Nanobody edits at a loop-rich site on an archaeal nucleotidyltransferase domain protein

An aspartate on a loop, with two lysines just before it and a tyrosine just after, is the landmark of this site. It belongs to the target, an archaeal polymerase beta nucleotidyltransferase domain-containing protein, of which the sequence here may be a single domain. All structures and effects described came from a prediction model rather than measurement, and real binding may differ.

Target: MSLDYEKIVSNILKKEDYIILSYLFGSYARGDMNSLSDLDVGVLYASEIDSHRKYEHRLKLTGELAAACKINKIDIIDMEKSSVLLNYNIIKQGKILKSLDENKRIEFETMILSRYLDQKFHIERHNTLVLKSIASRGLV

Starting nanobody: QVQLVESGGGLVRTGGSLRLSCAASGSTVSKYSRKWYRQAPGLQREWIATIPEDGRAIYASSVEGRFTGSRENEETVYLYLNNLEPEDTAVYYCEVFDKETTVDYWGQGTQVTVSS

Structure prediction before any mutation:
Amino acid sequence: MSLDYEKIVSNILKKEDYIILSYLFGSYARGDMNSLSDLDVGVLYASEIDSHRKYEHRLKLTGELAAACKINKIDIIDMEKSSVLLNYNIIKQGKILKSLDENKRIEFETMILSRYLDQKFHIERHNTLVLKSIASRGLV
Amino acid sequence: QVQLVESGGGLVRTGGSLRLSCAASGSTVSKYSRKWYRQAPGLQREWIATIPEDGRAIYASSVEGRFTGSRENEETVYLYLNNLEPEDTAVYYCEVFDKETTVDYWGQGTQVTVSS
């Protein structure tokens, strides 16, 4: 018998005033988790909370999730400080657990998509130049 | 029994101000975080502010800079609505989440109407 991890995590996040947006992602969002899988949760904090309090809060939240879900491996990602690629994957494939401010969510997701497409364009241009360089070396 | 009562709504002109209050009674939930929502006709209910047990209030982007929340005491919180616009016309609700029972409590709402 499996727990409804989406509902459990959502209910816990209702208690957390300074989390304004959150996603379940990874294997638990897909439903293909095993005993070695992390429970992966992305969060966006309100701008009014400082970095020290965010760190302490994530420690507390990790403990609460571990107890409620009976899972030892919890990974809580501060999406403000995460890579563009990770955030893109979270918003594309994750499940929304909490969204207090829908306008802010749309703005945030639009920003992530924009940054992802910009980064992808630069990587593709770089890879093309590298491939041309490799091909030219093969003439030697 | 937990009961929340909003008050302070009314008719005001564009650019005007109102103070809403939310009084909570019953048990330990009155000390928990108090949230303000609003609902305009035909729209979904919108979160506007959270006034936590302790710490700074937080606001939705649509009202930030114009609305200010404060806690008077365990029972009573206020929401100061400044520089009101016609788009702020809605029924304003307060809410408390009982984190022990996972039950939401809502007031019946107070109408705010902003005329041009």

Numbering is sequential along each chain, not by an antibody scheme. At the start, the binder's Ser33 in CDR1 hydrogen-bonded to that aspartate, target Asp17, and Thr50 in CDR2 rested against it. Binder Ile58 lay across target Tyr18, Ala46 and Glu48. CDR3 met the target's helical Lys14 and Lys15, while the framework reached its Leu100 and Asp101.

1. Ile58→Lys in CDR2 ranked far lower than the starting design. The isoleucine had covered target Tyr18, Ala46 and Glu48, whereas the mutant could not be placed reliably. A charge was probably a poor substitute for that nonpolar packing, even with a glutamate nearby.

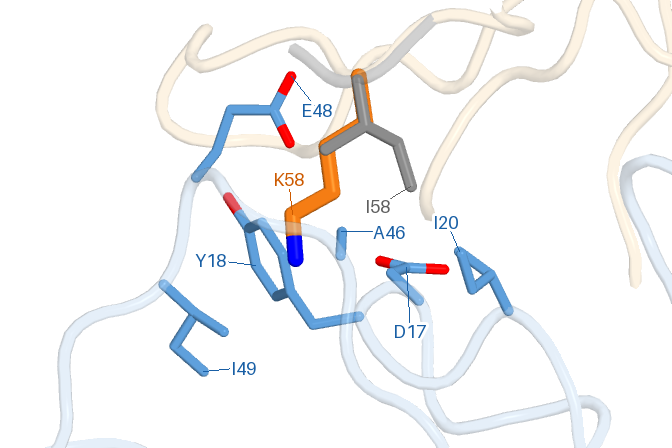
Ile58→Lys laid onto the earlier pose near target Tyr18, Ala46 and Glu48, with the old side chain gray, the new one orange and target residues blue. Dashes in these pictures mark polar contacts in a single prediction; the description keeps to bonds found in a majority of the models.

2. Ser33→Asp in CDR1 with Gly55→Ser in CDR2 was predicted to be strongly deleterious. No trustworthy pose emerged. The glycine had only grazed target Tyr18, but Ser33 had hydrogen-bonded to target Asp17, so repulsion between two carboxylates was a plausible cause, though the edits were not separated.

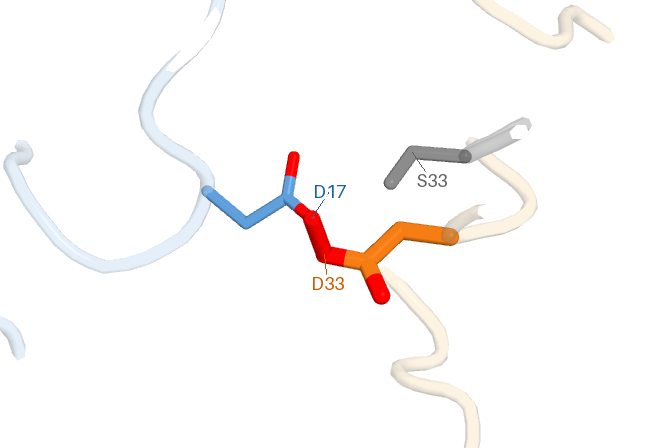
Ser33→Asp beside target Asp17.

3. Pro52→Ile with Ile58→Tyr, both in CDR2, was computed to be unfavorable. Ile52 packed against target Tyr18, which the proline had hardly reached. Tyr58 hydrogen-bonded to the backbone of target Asp17 and exchanged Tyr18 for Ile20 as a packing partner. Meanwhile binder Thr50 came off Asp17 and binder Arg56 lost its backbone hydrogen bond to Tyr18, suggesting that the larger side chains made contacts at their neighbors' expense.

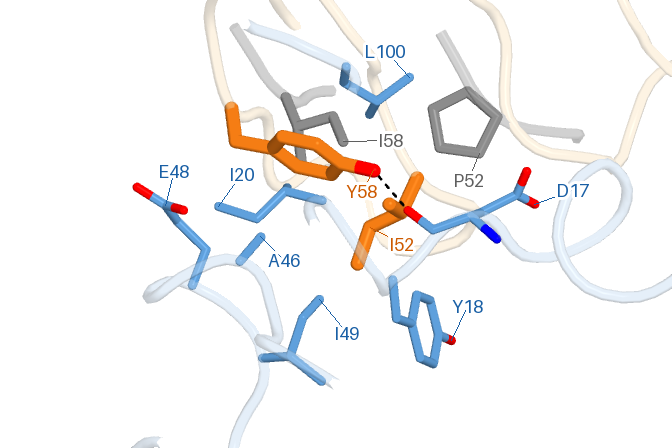
Ile58→Tyr and Pro52→Ile among target Asp17, Tyr18, Ile20, Ala46 and Glu48.

4. Pro52→Lys in CDR2 with Lys99→Arg in CDR3 was expected to hurt badly. Lys52 turned a marginal contact into a salt bridge with target Asp17 and packing against Tyr18. Arg99 stayed against target Lys15 and added a hydrogen bond to its backbone. Those gains did not explain the result, although binder Arg56 also came close to the like charge of target Arg53.

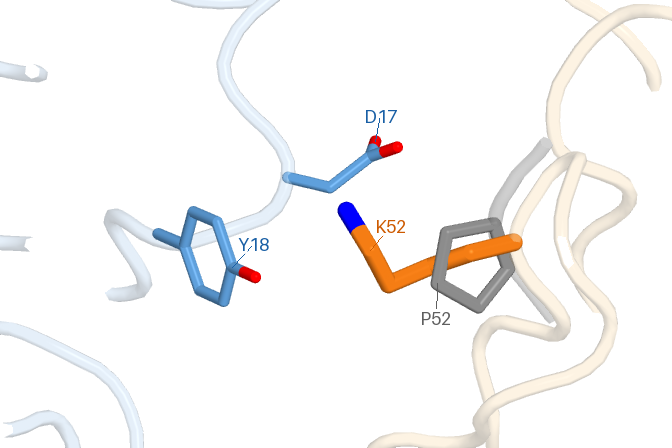
Pro52→Lys with target Asp17 and Tyr18.

5. Pro52→Thr with Arg56→Leu, both in CDR2, ranked higher and became the incumbent. Like the proline, Thr52 only brushed target Asp17 and Tyr18. Leu56 gave up the backbone hydrogen bond to Tyr18 and lay lightly against that ring and target Glu48 and Ile49. Elsewhere, binder Asp54 gained a salt bridge with target Arg53. Removing a positive charge may have made that approach easier, but neither edit could be credited alone.

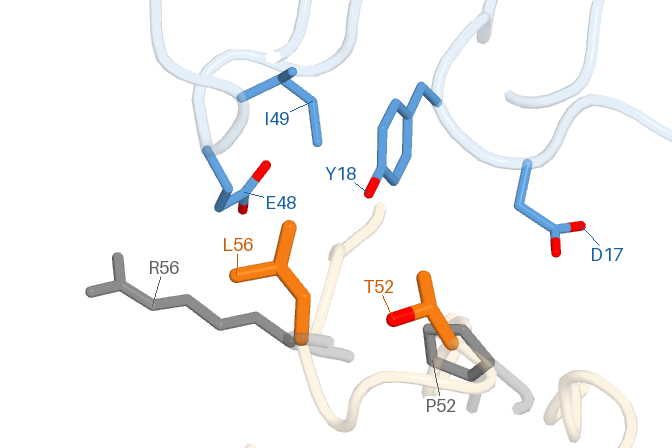
Arg56→Leu and Pro52→Thr near target Asp17, Tyr18, Glu48 and Ile49.

6. Leu56→Trp with Ile58→Trp in CDR2 ranked far lower than the new incumbent. Trp56 reached target Arg53, while Trp58 kept target Tyr18 and Ala46 but traded Ile49 for Asp17. Binder Thr50 lost its place against that aspartate, so the two indoles may have crowded the middle of the interface.

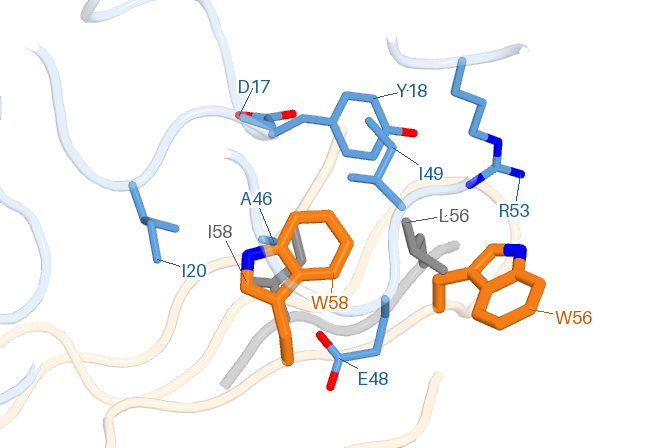
Ile58→Trp and Leu56→Trp with target Asp17, Tyr18, Ala46, Ile49 and Arg53.

7. The CDR2 pair Thr50→Phe and Tyr59→Thr was predicted to be very harmful. Phe50 still lay against target Asp17 and also reached Leu100, while position 59 merely skimmed target Glu48 before and after. Binder Ile58 left target Tyr18 and picked up Glu48. A large nonpolar ring was perhaps a poor neighbor for the aspartate, though losing the binder's tyrosine could also have mattered.

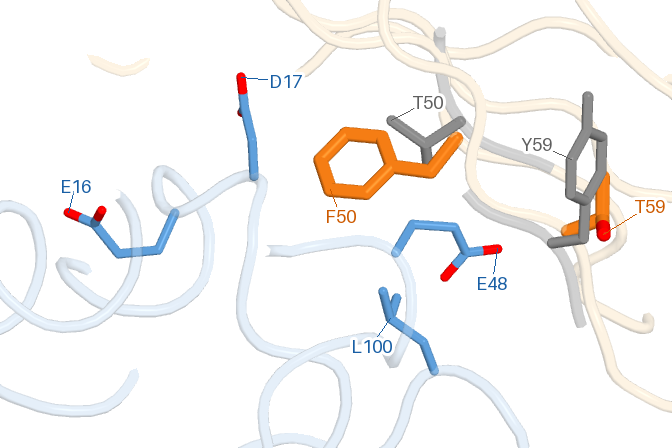
Thr50→Phe and Tyr59→Thr near target Asp17, Glu48 and Leu100.

8. Ile58→Lys, now made in the incumbent carrying Thr52 and Leu56, was computed to be highly unfavorable. Where isoleucine had packed against target Tyr18, Ala46 and Ile49, lysine again left the complex without a reliable pose. The same result in two backgrounds pointed to a need for a hydrophobic side chain here.

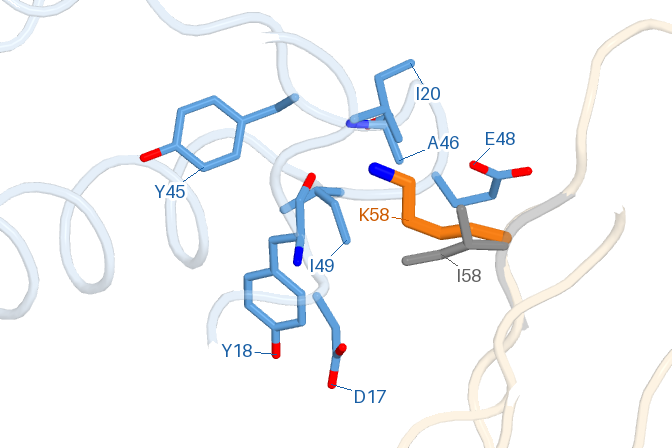
Ile58→Lys superimposed on the earlier pose, with target Tyr18, Ala46, Glu48 and Ile49.

9. Ser33→Arg in CDR1 ranked much lower than the incumbent. The serine's hydrogen bond to target Asp17 gave way to packing and a salt bridge, but binder Thr50 lost Asp17 and binder Ile58 lost target Tyr18. Although the charge was complementary, the long side chain probably did not fit without disturbing its neighbors.

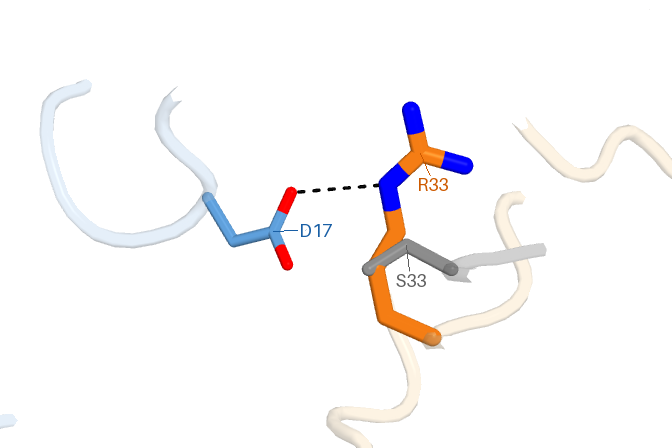
Ser33→Arg beside target Asp17.

10. Thr52→Tyr in CDR2 with Lys99→Gln in CDR3 was expected to hurt. Unlike the threonine, Tyr52 packed against target Asp17, Tyr18 and Ile49 and hydrogen-bonded to the Asp17 backbone. Position 99 remained peripheral, near target Lys15. The pose shifted, and binder Thr50 and Ile58 lost Asp17 and Tyr18 respectively, possibly to make room for the ring.

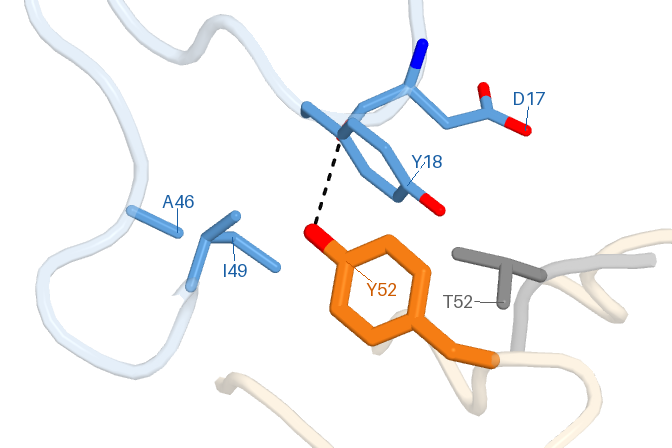
Thr52→Tyr among target Asp17, Tyr18, Ala46 and Ile49.

11. Phe97→Leu in CDR3 was predicted to be beneficial, and this mutant became the incumbent, retaining Thr52 and Leu56. In the previous incumbent the phenylalanine had packed against target Lys14 alone, whereas leucine met both Lys14 and Lys15. Binder Lys99 also gained a salt bridge to target Asp17. The smaller, branched side chain probably fitted the lysines' aliphatic stems better and let CDR3 settle toward the aspartate.

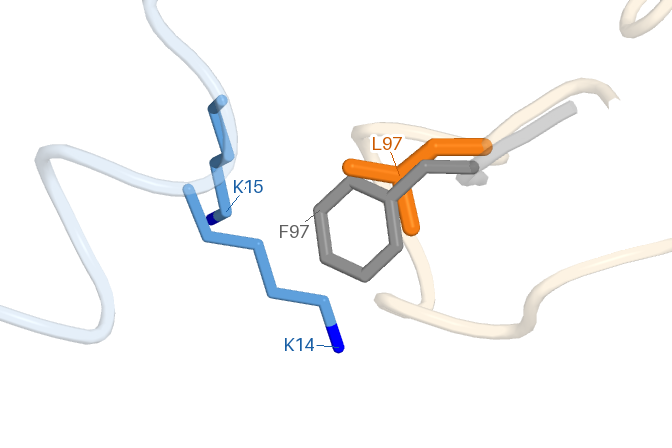
Phe97→Leu with target Lys14 and Lys15.

12. Asp54→Glu in CDR2 was predicted to be neutral and was not kept. The longer acid preserved the salt bridge to target Arg53 and added a hydrogen bond to target Tyr18. Either carboxylate could apparently reach the flexible arginine, and the extra bond brought no evident advantage.

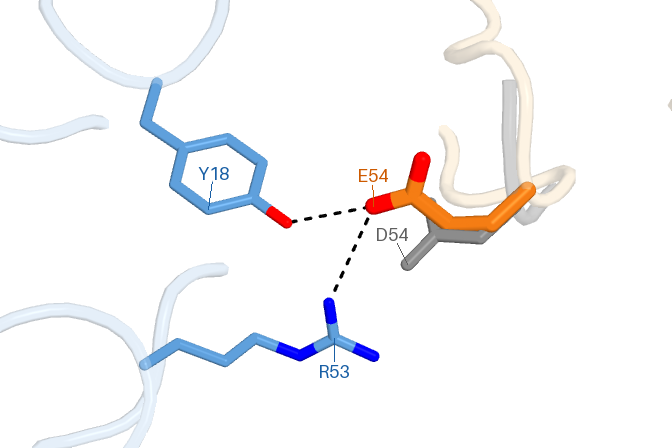
Asp54→Glu with target Tyr18 and Arg53.

13. Ile58→Trp, this time alone, was computed to be unfavorable. The indole kept the isoleucine's partners, target Tyr18, Ala46 and Ile49, and added Asp17 and Glu48. However, binder Thr50 came off Asp17, and binder Tyr59 lost a backbone hydrogen bond to Glu48. Every mutant with an aromatic residue at 58 had lost that Thr50 contact, which suggested too much bulk.

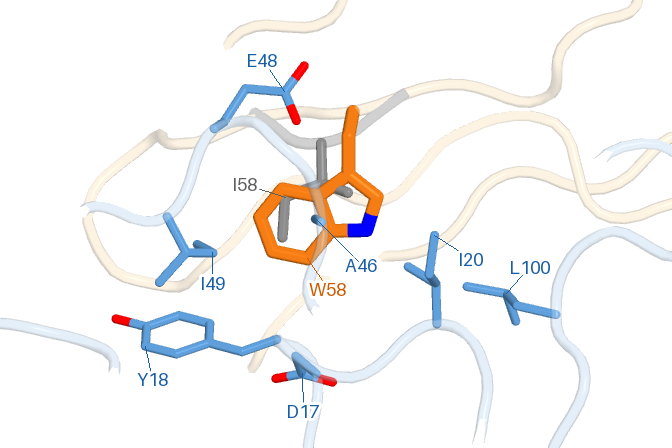
Ile58→Trp among target Asp17, Tyr18, Ala46, Glu48 and Ile49.

14. With Ala57→Tyr in CDR2, the mutant ranked about level with the incumbent, which stayed. Both side chains only grazed target Glu48. Binder Ile58 lost target Tyr18 and Ile49, but binder Asp54 and Leu56 picked up Tyr18, and binder Lys35 formed a salt bridge to target Asp17. These changes may have offset one another.

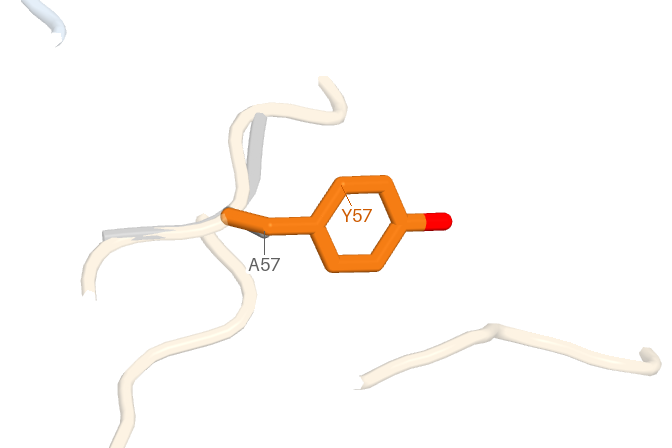
Ala57→Tyr, with no target residue near enough to be drawn.

15. Thr50→Gln in CDR2 with Thr102→Ala in CDR3 was predicted to be deleterious. Gln50 replaced packing against target Asp17 with a hydrogen bond to its backbone, and position 102 kept only a faint touch on target Lys14. Binder Ile58 lost target Tyr18, and binder Glu53 came near the like charge of Asp17. The rearrangement around the aspartate seemed the likelier cause, though neither edit was tested alone.

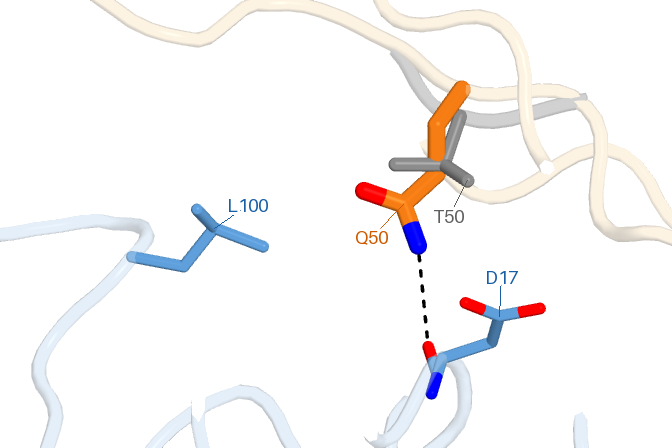
Thr50→Gln with target Asp17 and Leu100.

16. Ser33→Tyr in CDR1 with Asp54→Tyr in CDR2 was expected to hurt severely. The old residues had supplied a hydrogen bond to target Asp17 and a salt bridge to target Arg53, and the mutant had no dependable pose from which to read new contacts. Crowding at 33 was a reasonable guess, but either ring could have contributed.

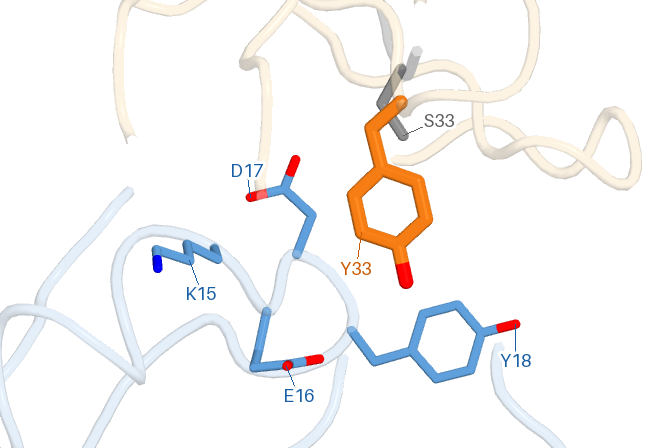
Ser33→Tyr near target Lys15, Glu16, Asp17 and Tyr18.

17. Asp54→Glu with Tyr59→Trp, both in CDR2, was predicted to be harmless but no help, so the incumbent stood. Glu54 hydrogen-bonded to target Tyr18, this time without the salt bridge to target Arg53, hinting that the bridge was replaceable. Trp59 kept the tyrosine's backbone hydrogen bond to target Glu48, a contact that needs no particular side-chain group.

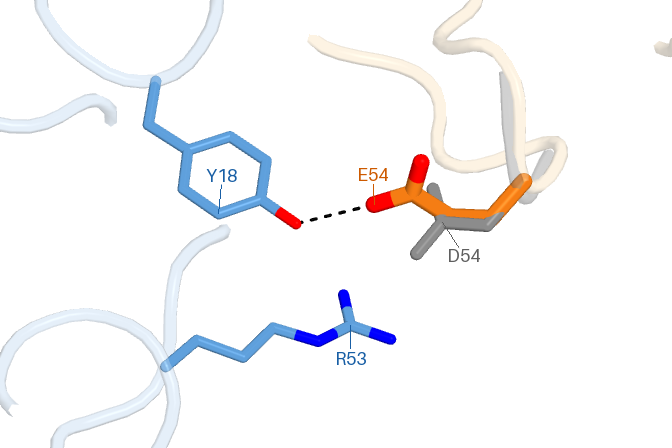
Asp54→Glu alongside target Tyr18 and Arg53.

The best design overall was mutant 11, carrying Pro52→Thr, Arg56→Leu and Phe97→Leu. It ranked far higher than the start, and its interface was predicted with confidence.

Final nanobody: QVQLVESGGGLVRTGGSLRLSCAASGSTVSKYSRKWYRQAPGLQREWIATITEDGLAIYASSVEGRFTGSRENEETVYLYLNNLEPEDTAVYYCEVLDKETTVDYWGQGTQVTVSS

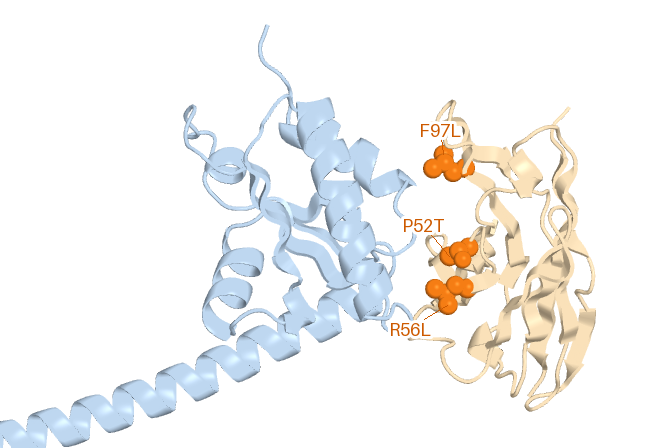
The whole final complex, with the target pale blue, the binder pale orange and side chains that differ from the start as orange spheres.

The predictions favored a binder that met target Asp17 with small polar side chains, Ser33 for a hydrogen bond and Thr50 for packing, while Lys99 supplied a salt bridge from CDR3. They favored medium-sized aliphatic residues around it: binder Ile58 against target Tyr18, Ala46 and Ile49, and binder Leu97 against target Lys14 and Lys15. Binder Thr52 and Leu56 were favored as a pair, either acid served at 54, and an aromatic substitution was tolerated at 57 or 59. Binder Trp47 and Ser61 on the target's Leu100–Asp101 loop, and binder Asp104 paired with target Lys14, completed the interface but were never edited.

The predictions disfavored lysine or tryptophan at binder position 58 and arginine at 33. On the weaker evidence of paired edits, they also disfavored aspartate or tyrosine at 33, tyrosine at 58 and larger side chains at 50 and 52. Added bulk near target Asp17 often made new contacts, even salt bridges, yet the compact side chains ranked higher.